Client: The target is the Spag6 protein from Suessiales, possibly just one domain of it: MCGNGSFCYVRQAYLQDFIRRWDLDDSVASQLRALNRAQLSEVMTCNIAQARNPSAMVKSRIRSVLARPSQAEFSAHQQTVEEYLARYNVDEAAQAEMRSAAPEVQLRVMEQELSNCRNPSAVLSSRIREISRGSR

The starting minibinder is: DEEESLSEEEIMEMAEIFMRMMFKIIQELAKKGDEESSEKAKRAHILAIQFFFADDDREFKKHWKEFMAFIQ

Structure prediction before any mutation:
């Protein structure tokens, strides 16, 4: 669950204080305790002091965070993209185009090898465009 | 010169001090309500998140020093 016992303990004490300070309801408190470190940090960063209904604001932030990949999953995806680009000798323009593509497009592009391509940069750019426009 | 490792007791004590002092400061700033006080309260809130989400002694000590500078 937590990696370092001391830091995990003080983080949980701070979370408990946050729940009490803003009088968050039990449902929201339970959801907060279930979040991982990165999700919890993002939710707690919200501007709760200006909320008319703190529980509603926190609940909305939890929904938003759960709808997105975790920070760890996002970082792992980015690393996979960089490894793919490094595996094939593509030019800077093709790399930039790949990095700018939506994650779903990146995943589909990476399903296809660029081995045995005369010009992997041109093939990569063509696939990105094809998938982006022809795929939904 | 500085200790390279913090004990569990030191971490817990520093965290207690931080929480008590920073909460009081944030409450006082929120009561004032002017723009400068509001911005300082936002900074204090962000600093608290950074401090309590530190994962090692280096980050923890860094944010502790920022805390000490903040309250002077």
């Amino acid at each position: 669950m937590c990696g370092n016992g001391s830091f995990c303990y003080v983080r949980q004490a701070y979370l408990q204080d946050f729940i009490r300070r803003w009088d968050l309801d039990d449902s929201v408190a339970s959801q907060l305790r279930a979040l991982n470190r990165a999700q919890l940090s993002e939710v707690m960063t919200c501007n709760i002091a200006q909320a008319r209904n703190p529980s509603a604001m926190v609940k909305s932030r939890i929904r938003s965070v759960l709808a997105r990949p975790s920070q760890a999953e996002f970082s792992a995806h980015q690393q996979t993209v960089e490894e793919y680009l490094a595996r094939y000798n593509v030019d800077e323009a093709a790399q930039a185009e790949m990095r700018s593509a939506a994650p779903e497009v990146q995943l589909r592009v990476m399903e296809q090898e660029l081995s045995n391509c005369r010009n992997p940069s041109a093939v990569l750019s063509s696939r990105i465009r094809e998938i982006s426009r022809g795929s939904r | 010169d500085e200790e390279e490792s913090l004990s569990e007791e030191e971490i817990m004590e520093m965290a207690e001090i931080f929480m008590r002092m920073m909460f009081k400061i944030i409450q006082e700033l929120a009561k004032k309500g002017d723009e400068e006080s509001s911005e300082k309260a936002k900074r204090a809130h962000i600093l608290a998140i950074q401090f309590f989400f530190a994962d090692d002694d280096r980050e923890f000590k860094k944010h502790w020093k920022e805390f000490m500078a903040f309250i002077q």

Consultant: Every structure and effect on binding here is computed rather than measured.

Client: What does the binder mutation D55E do?

Consultant: Predicted binding is about the same, so the starting design remains the baseline. In a binder loop, Asp55 forms salt bridges with the target's Arg11 and Arg37. The longer glutamate keeps only the Arg37 bridge, and the backbone hydrogen bonds from binder Phe52 and Ala54 to Arg11 also go. Those links to Arg11 appear dispensable here.

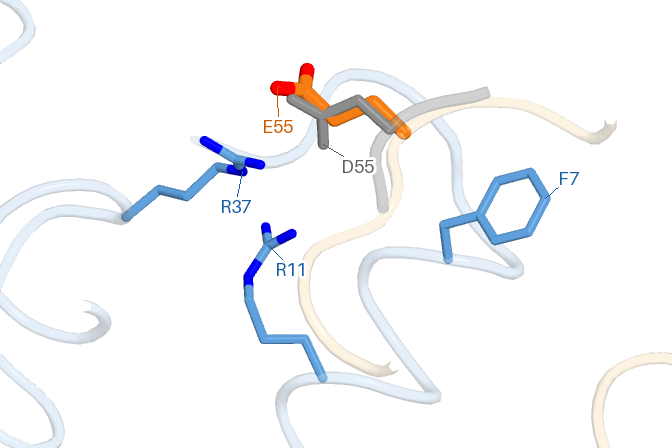
D55E beside target Phe7, Arg11 and Arg37, with the old side chain in gray, the new one in orange and target residues in blue. Here and below, any dashes link polar atoms that lie close in one sampled model; the text counts only contacts that most of the models share.

Client: And H45Y, in the second helix?

Consultant: Predicted binding is much weaker. The binder's His45 hydrogen-bonds to the backbone of target Met44, while the tyrosine variant has no reliable placement. Tyrosine is longer and carries its polar group farther out, so it probably cannot make that bond in the same space.

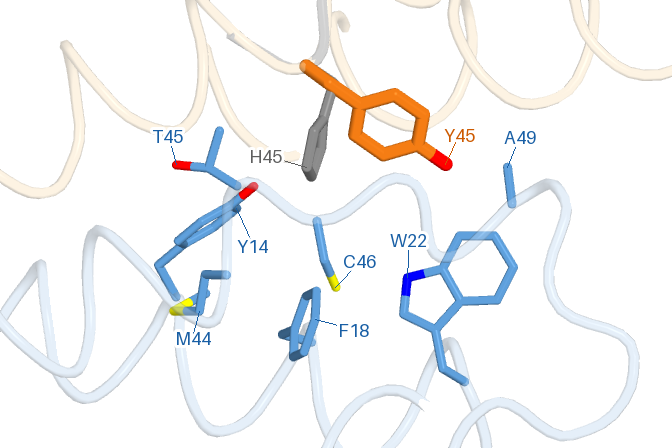
H45Y laid onto the earlier design's pose, near target Tyr14, Phe18 and Met44.

Client: What happens with F52Q?

Consultant: It makes predicted binding much weaker. Phe52, also in the binder's second helix, lies against the target's Val10 and Tyr14, and its backbone bonds to Arg11. With glutamine, the complex becomes uncertain. A polar amide is likely a poor substitute for a ring covering this hydrophobic patch.

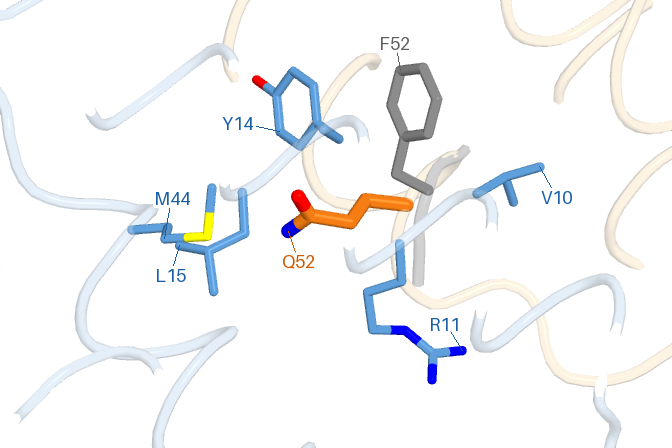
F52Q laid onto the earlier design's pose, with target Val10, Arg11 and Tyr14.

Client: How does K42H fare?

Consultant: Predicted binding hardly changes, and the baseline stays. The binder's Lys42 only grazes target Asn47 and Gln50. Histidine settles against Asn47, but that closer contact brings no evident benefit by itself.

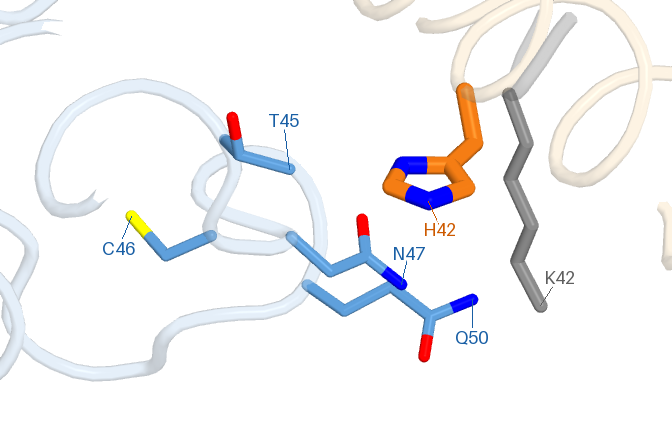
K42H near target Asn47 and Gln50.

Client: What about F53I?

Consultant: This variant has weaker predicted binding. At the end of the binder's second helix, Phe53 nestles among the target's Arg11, Arg37, Leu40, Ser41 and Met44, with a backbone hydrogen bond to Arg37. Isoleucine leaves the docking in doubt. It is hydrophobic too, but its short, branched shape may fill the pocket poorly.

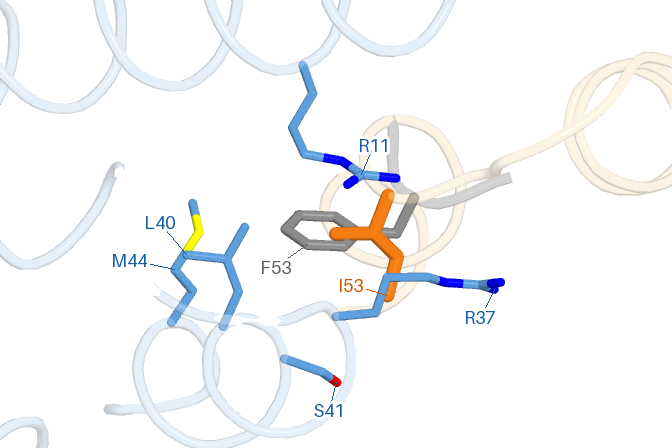
F53I among target Arg11, Arg37, Leu40, Ser41 and Met44.

Client: And F53L?

Consultant: Predicted binding is weaker here too. Leucine keeps most of the pocket contacts and adds a backbone bond to target Arg11, but misses Met44. Elsewhere, binder Ile49 gains contact with target Ser41 and Thr45, and binder Glu59 pairs with Arg37. Meanwhile, binder Ala48 leaves target Tyr14, and Phe52 and Ala54 lose their backbone bonds to Arg11. The interface seems to shift around a less suitable shape.

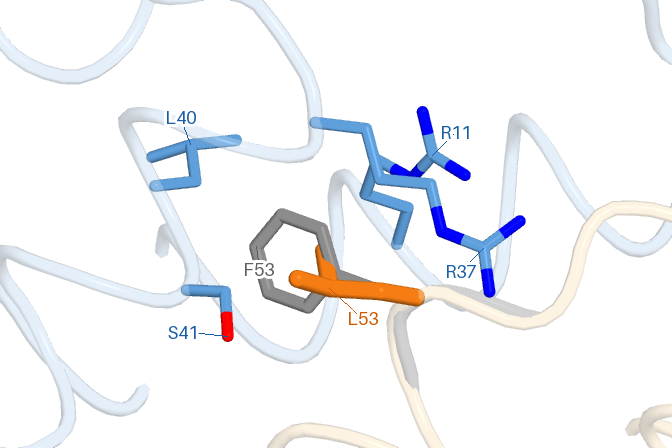
F53L with the old binder laid onto the new pose, beside target Arg11, Arg37, Leu40 and Ser41.

Client: What does F53H give?

Consultant: Much weaker predicted binding, with no dependable model of the complex. Histidine retains a ring, but a smaller and more polar one. I infer that the pocket around target Leu40 and Met44 prefers a nonpolar occupant.

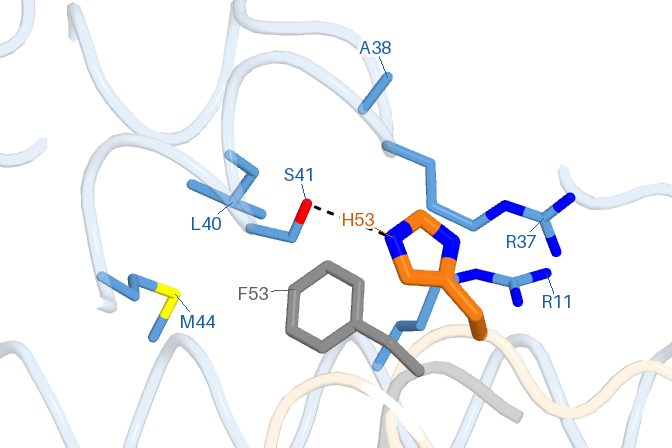
F53H with target Arg11, Arg37, Leu40 and Met44.

Client: How about the pair K42H/I49T?

Consultant: Together they give weaker predicted binding. The binder's His42 again meets target Asn47, and His45 gains contact with target Phe18. In the binder's second helix, Ile49 rests on target Met44, whereas the smaller, polar threonine meets Thr45 instead. Since K42H alone is neutral, I49T is the likely cause, perhaps through lost hydrophobic contact.

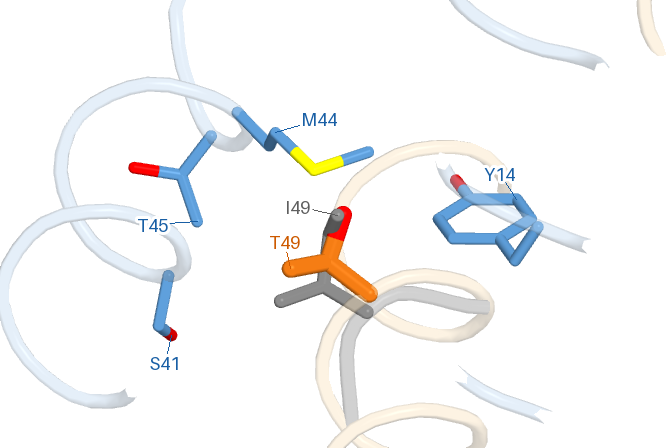
I49T near target Ser41, Met44 and Thr45.

Client: What is the effect of A54R?

Consultant: Predicted binding becomes much weaker. Ala54, in the binder loop after the second helix, hydrogen-bonds to target Arg11 through its backbone. The arginine variant cannot be placed with confidence. Its bulk might disturb the loop, or its charge might be unwelcome near the target's Arg11 and Arg37.

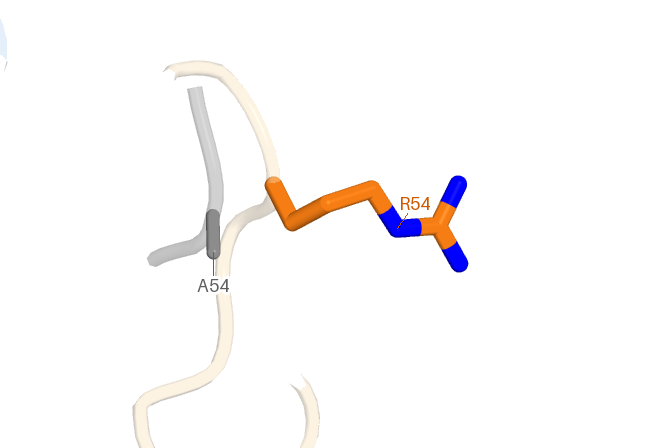
A54R, with no target residue close enough to be drawn.

Client: And A15V/A54L?

Consultant: That combination also has much weaker predicted binding, and its docking is uncertain. Ala15, in the binder's first helix, sits against target Val10, where valine could crowd the fit. Leucine adds bulk to the loop at 54. Neither mutation appears alone, so either or both could be responsible.

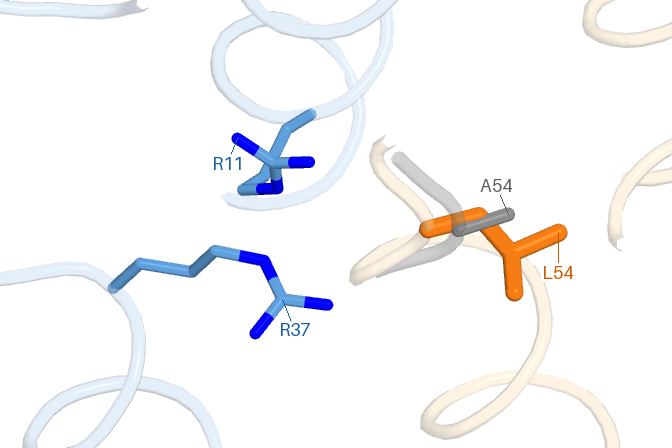
A54L laid onto the earlier design's pose, near target Arg11 and Arg37.

Client: What about A54K?

Consultant: Predicted binding is much weaker. No trustworthy arrangement emerges to show whether the binder's backbone bond to target Arg11 survives. Lysine is long and positive like arginine, so the same explanations may apply.

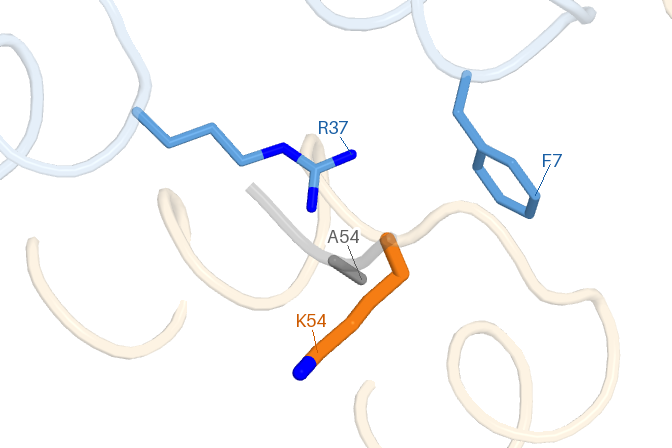
A54K near target Phe7 and Arg37.

Client: How does A54E/D56N come out?

Consultant: With weaker predicted binding and an unresolved interface. In the baseline, binder Ala54 bonds to target Arg11, and its loop neighbor Asp56 only skims target Phe7. The two effects cannot be separated. Still, every variant with a larger residue at 54 loses ground, whatever its charge, which hints that the loop needs a small one.

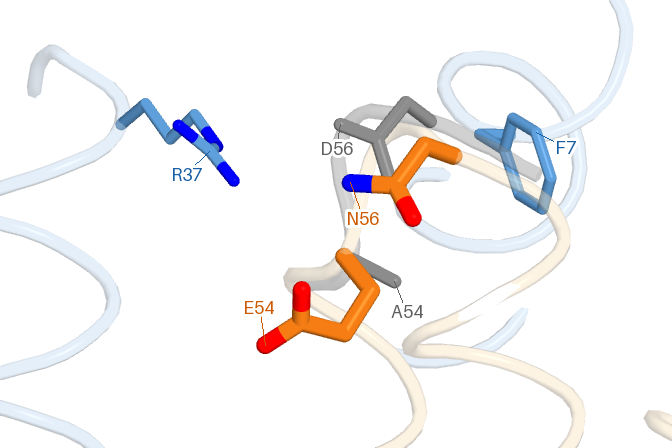
A54E/D56N near target Phe7 and Arg37.

Client: What does F52R do?

Consultant: It leaves predicted binding much weaker, without a convincing complex. The binder gives up the ring that covers target Val10 and Tyr14 and gains a positive charge near Arg11. As with glutamine, a polar side chain seems ill suited to this patch.

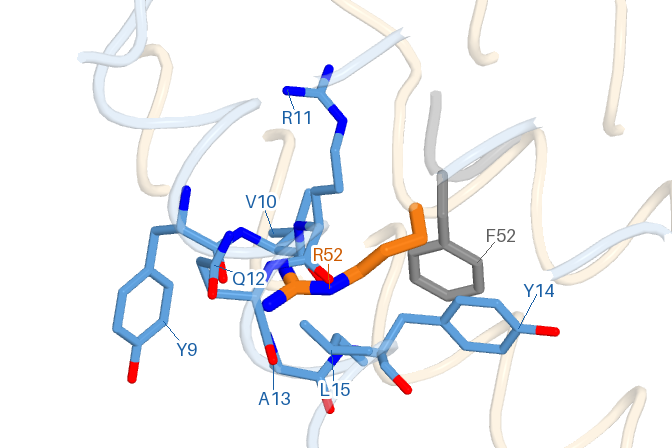
F52R laid onto the earlier design's pose, with target Val10, Arg11 and Tyr14.

Client: And M22F/K42H?

Consultant: Predicted binding is stronger, and this variant becomes the baseline. Met22, in the binder's first helix, has no consistent target contact, while phenylalanine lightly brushes target Tyr14 and Arg21. Binder His42 meets Asn47 as before. Binder His45 gains target Phe18, and binder Ile46 and Ile49 gain Thr45, though the backbone bonds from Phe52 and Ala54 to Arg11 disappear. K42H alone is neutral, which points to M22F or to the two acting together.

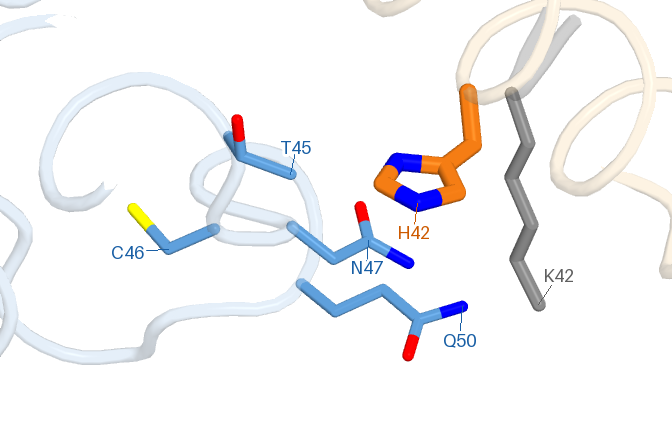
K42H beside target Thr45, Cys46, Asn47 and Gln50.

Client: From that baseline, what does F22W do?

Consultant: Predicted binding is weaker. The binder's tryptophan lies more fully against target Tyr14 than phenylalanine does, and the light touch on Arg21 goes. The contacts do not clearly explain the loss, but more ring surface at this position is no guarantee of improvement.

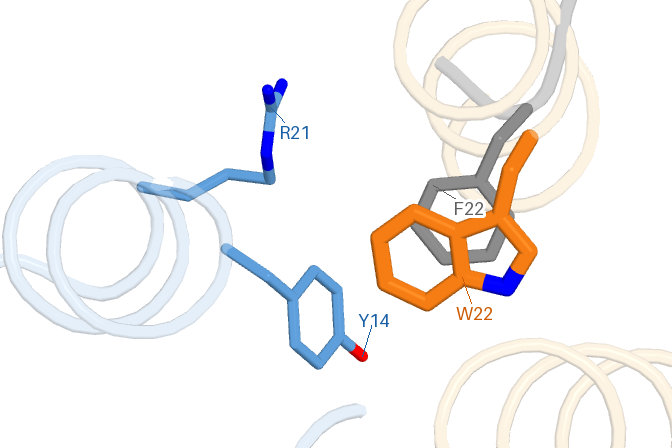
F22W with target Tyr14 and Arg21.

Client: What about F53M?

Consultant: Predicted binding is essentially unchanged, so the baseline keeps Phe53. Methionine touches target Arg11, Arg37, Leu40 and Ser41, and its backbone bonds to both arginines. Binder Phe52 and Ala54 also regain their bonds to Arg11. Like leucine, it misses target Met44, so that loss alone is unlikely to explain leucine's result. A flexible, unbranched chain may adapt better to the pocket, although the two variants come from different baselines.

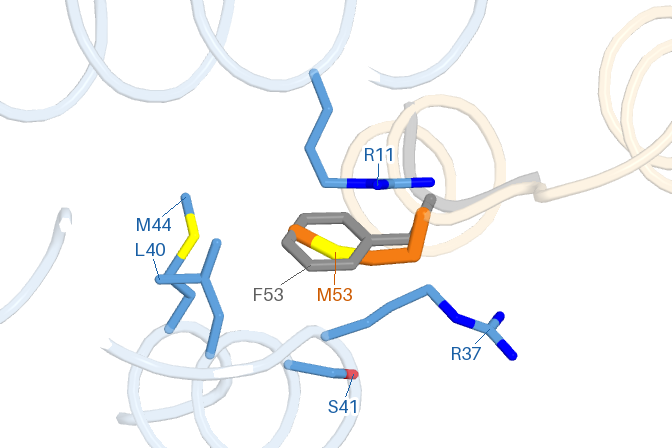
F53M among target Arg11, Arg37, Leu40, Ser41 and Met44.

Client: How does F22E fare?

Consultant: It gives stronger predicted binding, and the baseline now carries Glu22 with His42. Where the binder's phenylalanine only brushes target Tyr14, glutamate lies against it and forms a hydrogen bond. Binder Ile11 also gains contact with target Val10, while binder Asp55 sits less snugly against Arg37. Tryptophan contacts Tyr14 too, without benefit, so the hydrogen bond is a plausible difference. A negative charge should also suit the nearby target Arg21.

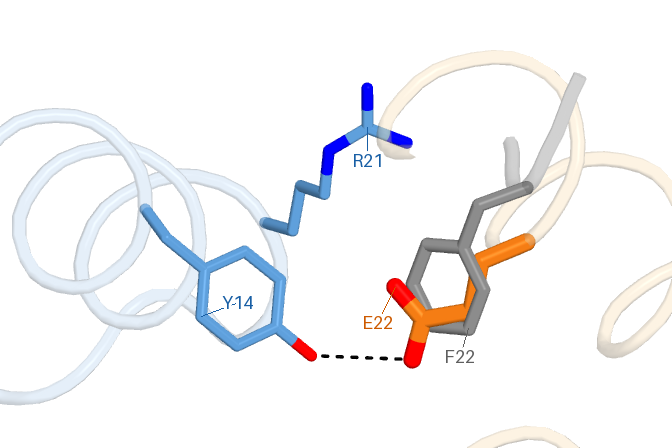
F22E beside target Tyr14 and Arg21.

Client: And E8D?

Consultant: Predicted binding stays about level, and the mutation is not kept. Glu8, in the binder's first helix, makes only glancing contact with target Ser6. The shorter aspartate hydrogen-bonds to it, but such a bond at the interface's edge may offer little over bonding to water.

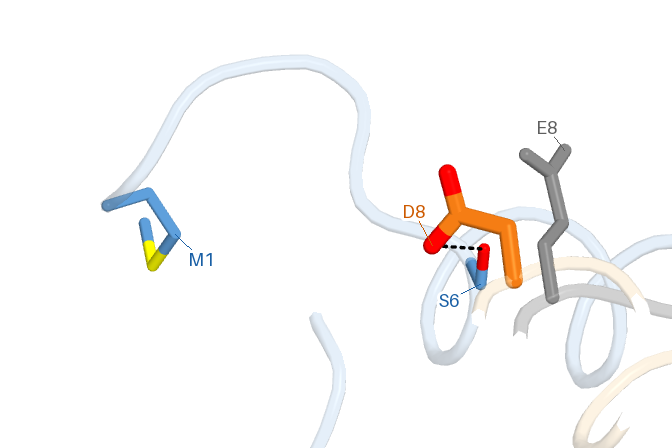
E8D near target Met1 and Ser6.

Client: What happens with F23W?

Consultant: Predicted binding is stronger, making this the new baseline. Phe23, in the binder's first helix, rests against target Arg21. Tryptophan keeps that contact and extends to target Trp22. Its larger ring system probably helps by covering aromatic surface beyond phenylalanine's reach.

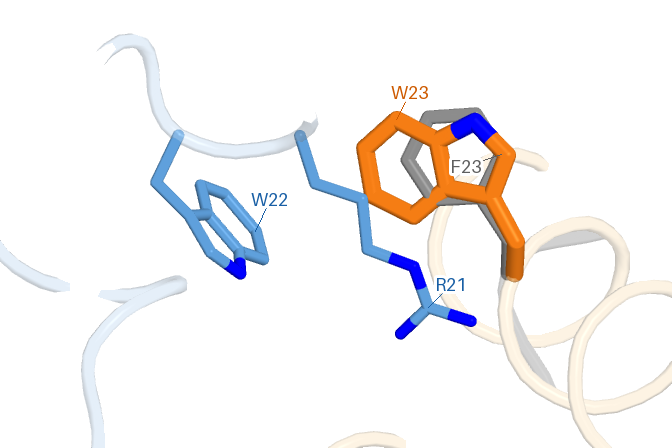
F23W with target Arg21 and Trp22.

Client: Which design is best overall?

Consultant: That last variant, which differs from the start by M22E/F23W/K42H: DEEESLSEEEIMEMAEIFMRMEWKIIQELAKKGDEESSEKAHRAHILAIQFFFADDDREFKKHWKEFMAFIQ

Its predicted binding is much stronger than the starting design's, and its interface is modelled with confidence. In that model, binder Glu22 also forms a salt bridge with target Arg21, binder Ile26 joins Trp23 against target Trp22, and binder His45 adds a hydrogen bond to target Tyr14.

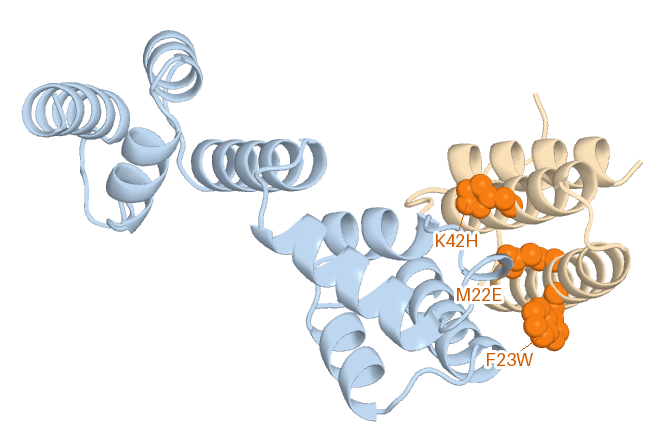
The whole final complex, with the target in pale blue, the binder in pale orange and side chains that differ from the start as orange spheres.

Client: So what does this target want from a binder?

Consultant: The predictions favor a hydrophobic core in the binder's second helix. That means phenylalanine at 52 over target Val10 and Tyr14, phenylalanine or methionine at 53 in the pocket between target Arg11, Arg37 and Leu40, and isoleucine at 49 against target Met44. Beside these, they favor histidine at 45 for its bond to the target backbone, and alanine at 54. In the first helix, they favor glutamate at 22, facing target Tyr14 and Arg21, and tryptophan at 23, reaching target Trp22. Binder positions 8, 42 and 55 tolerate the single mutations tried.

They argue against polar residues at 52 and 53, isoleucine or leucine at 53, tyrosine at 45, tryptophan at 22 and probably threonine at 49. Larger side chains at 54 are also disfavored, most clearly the positively charged ones.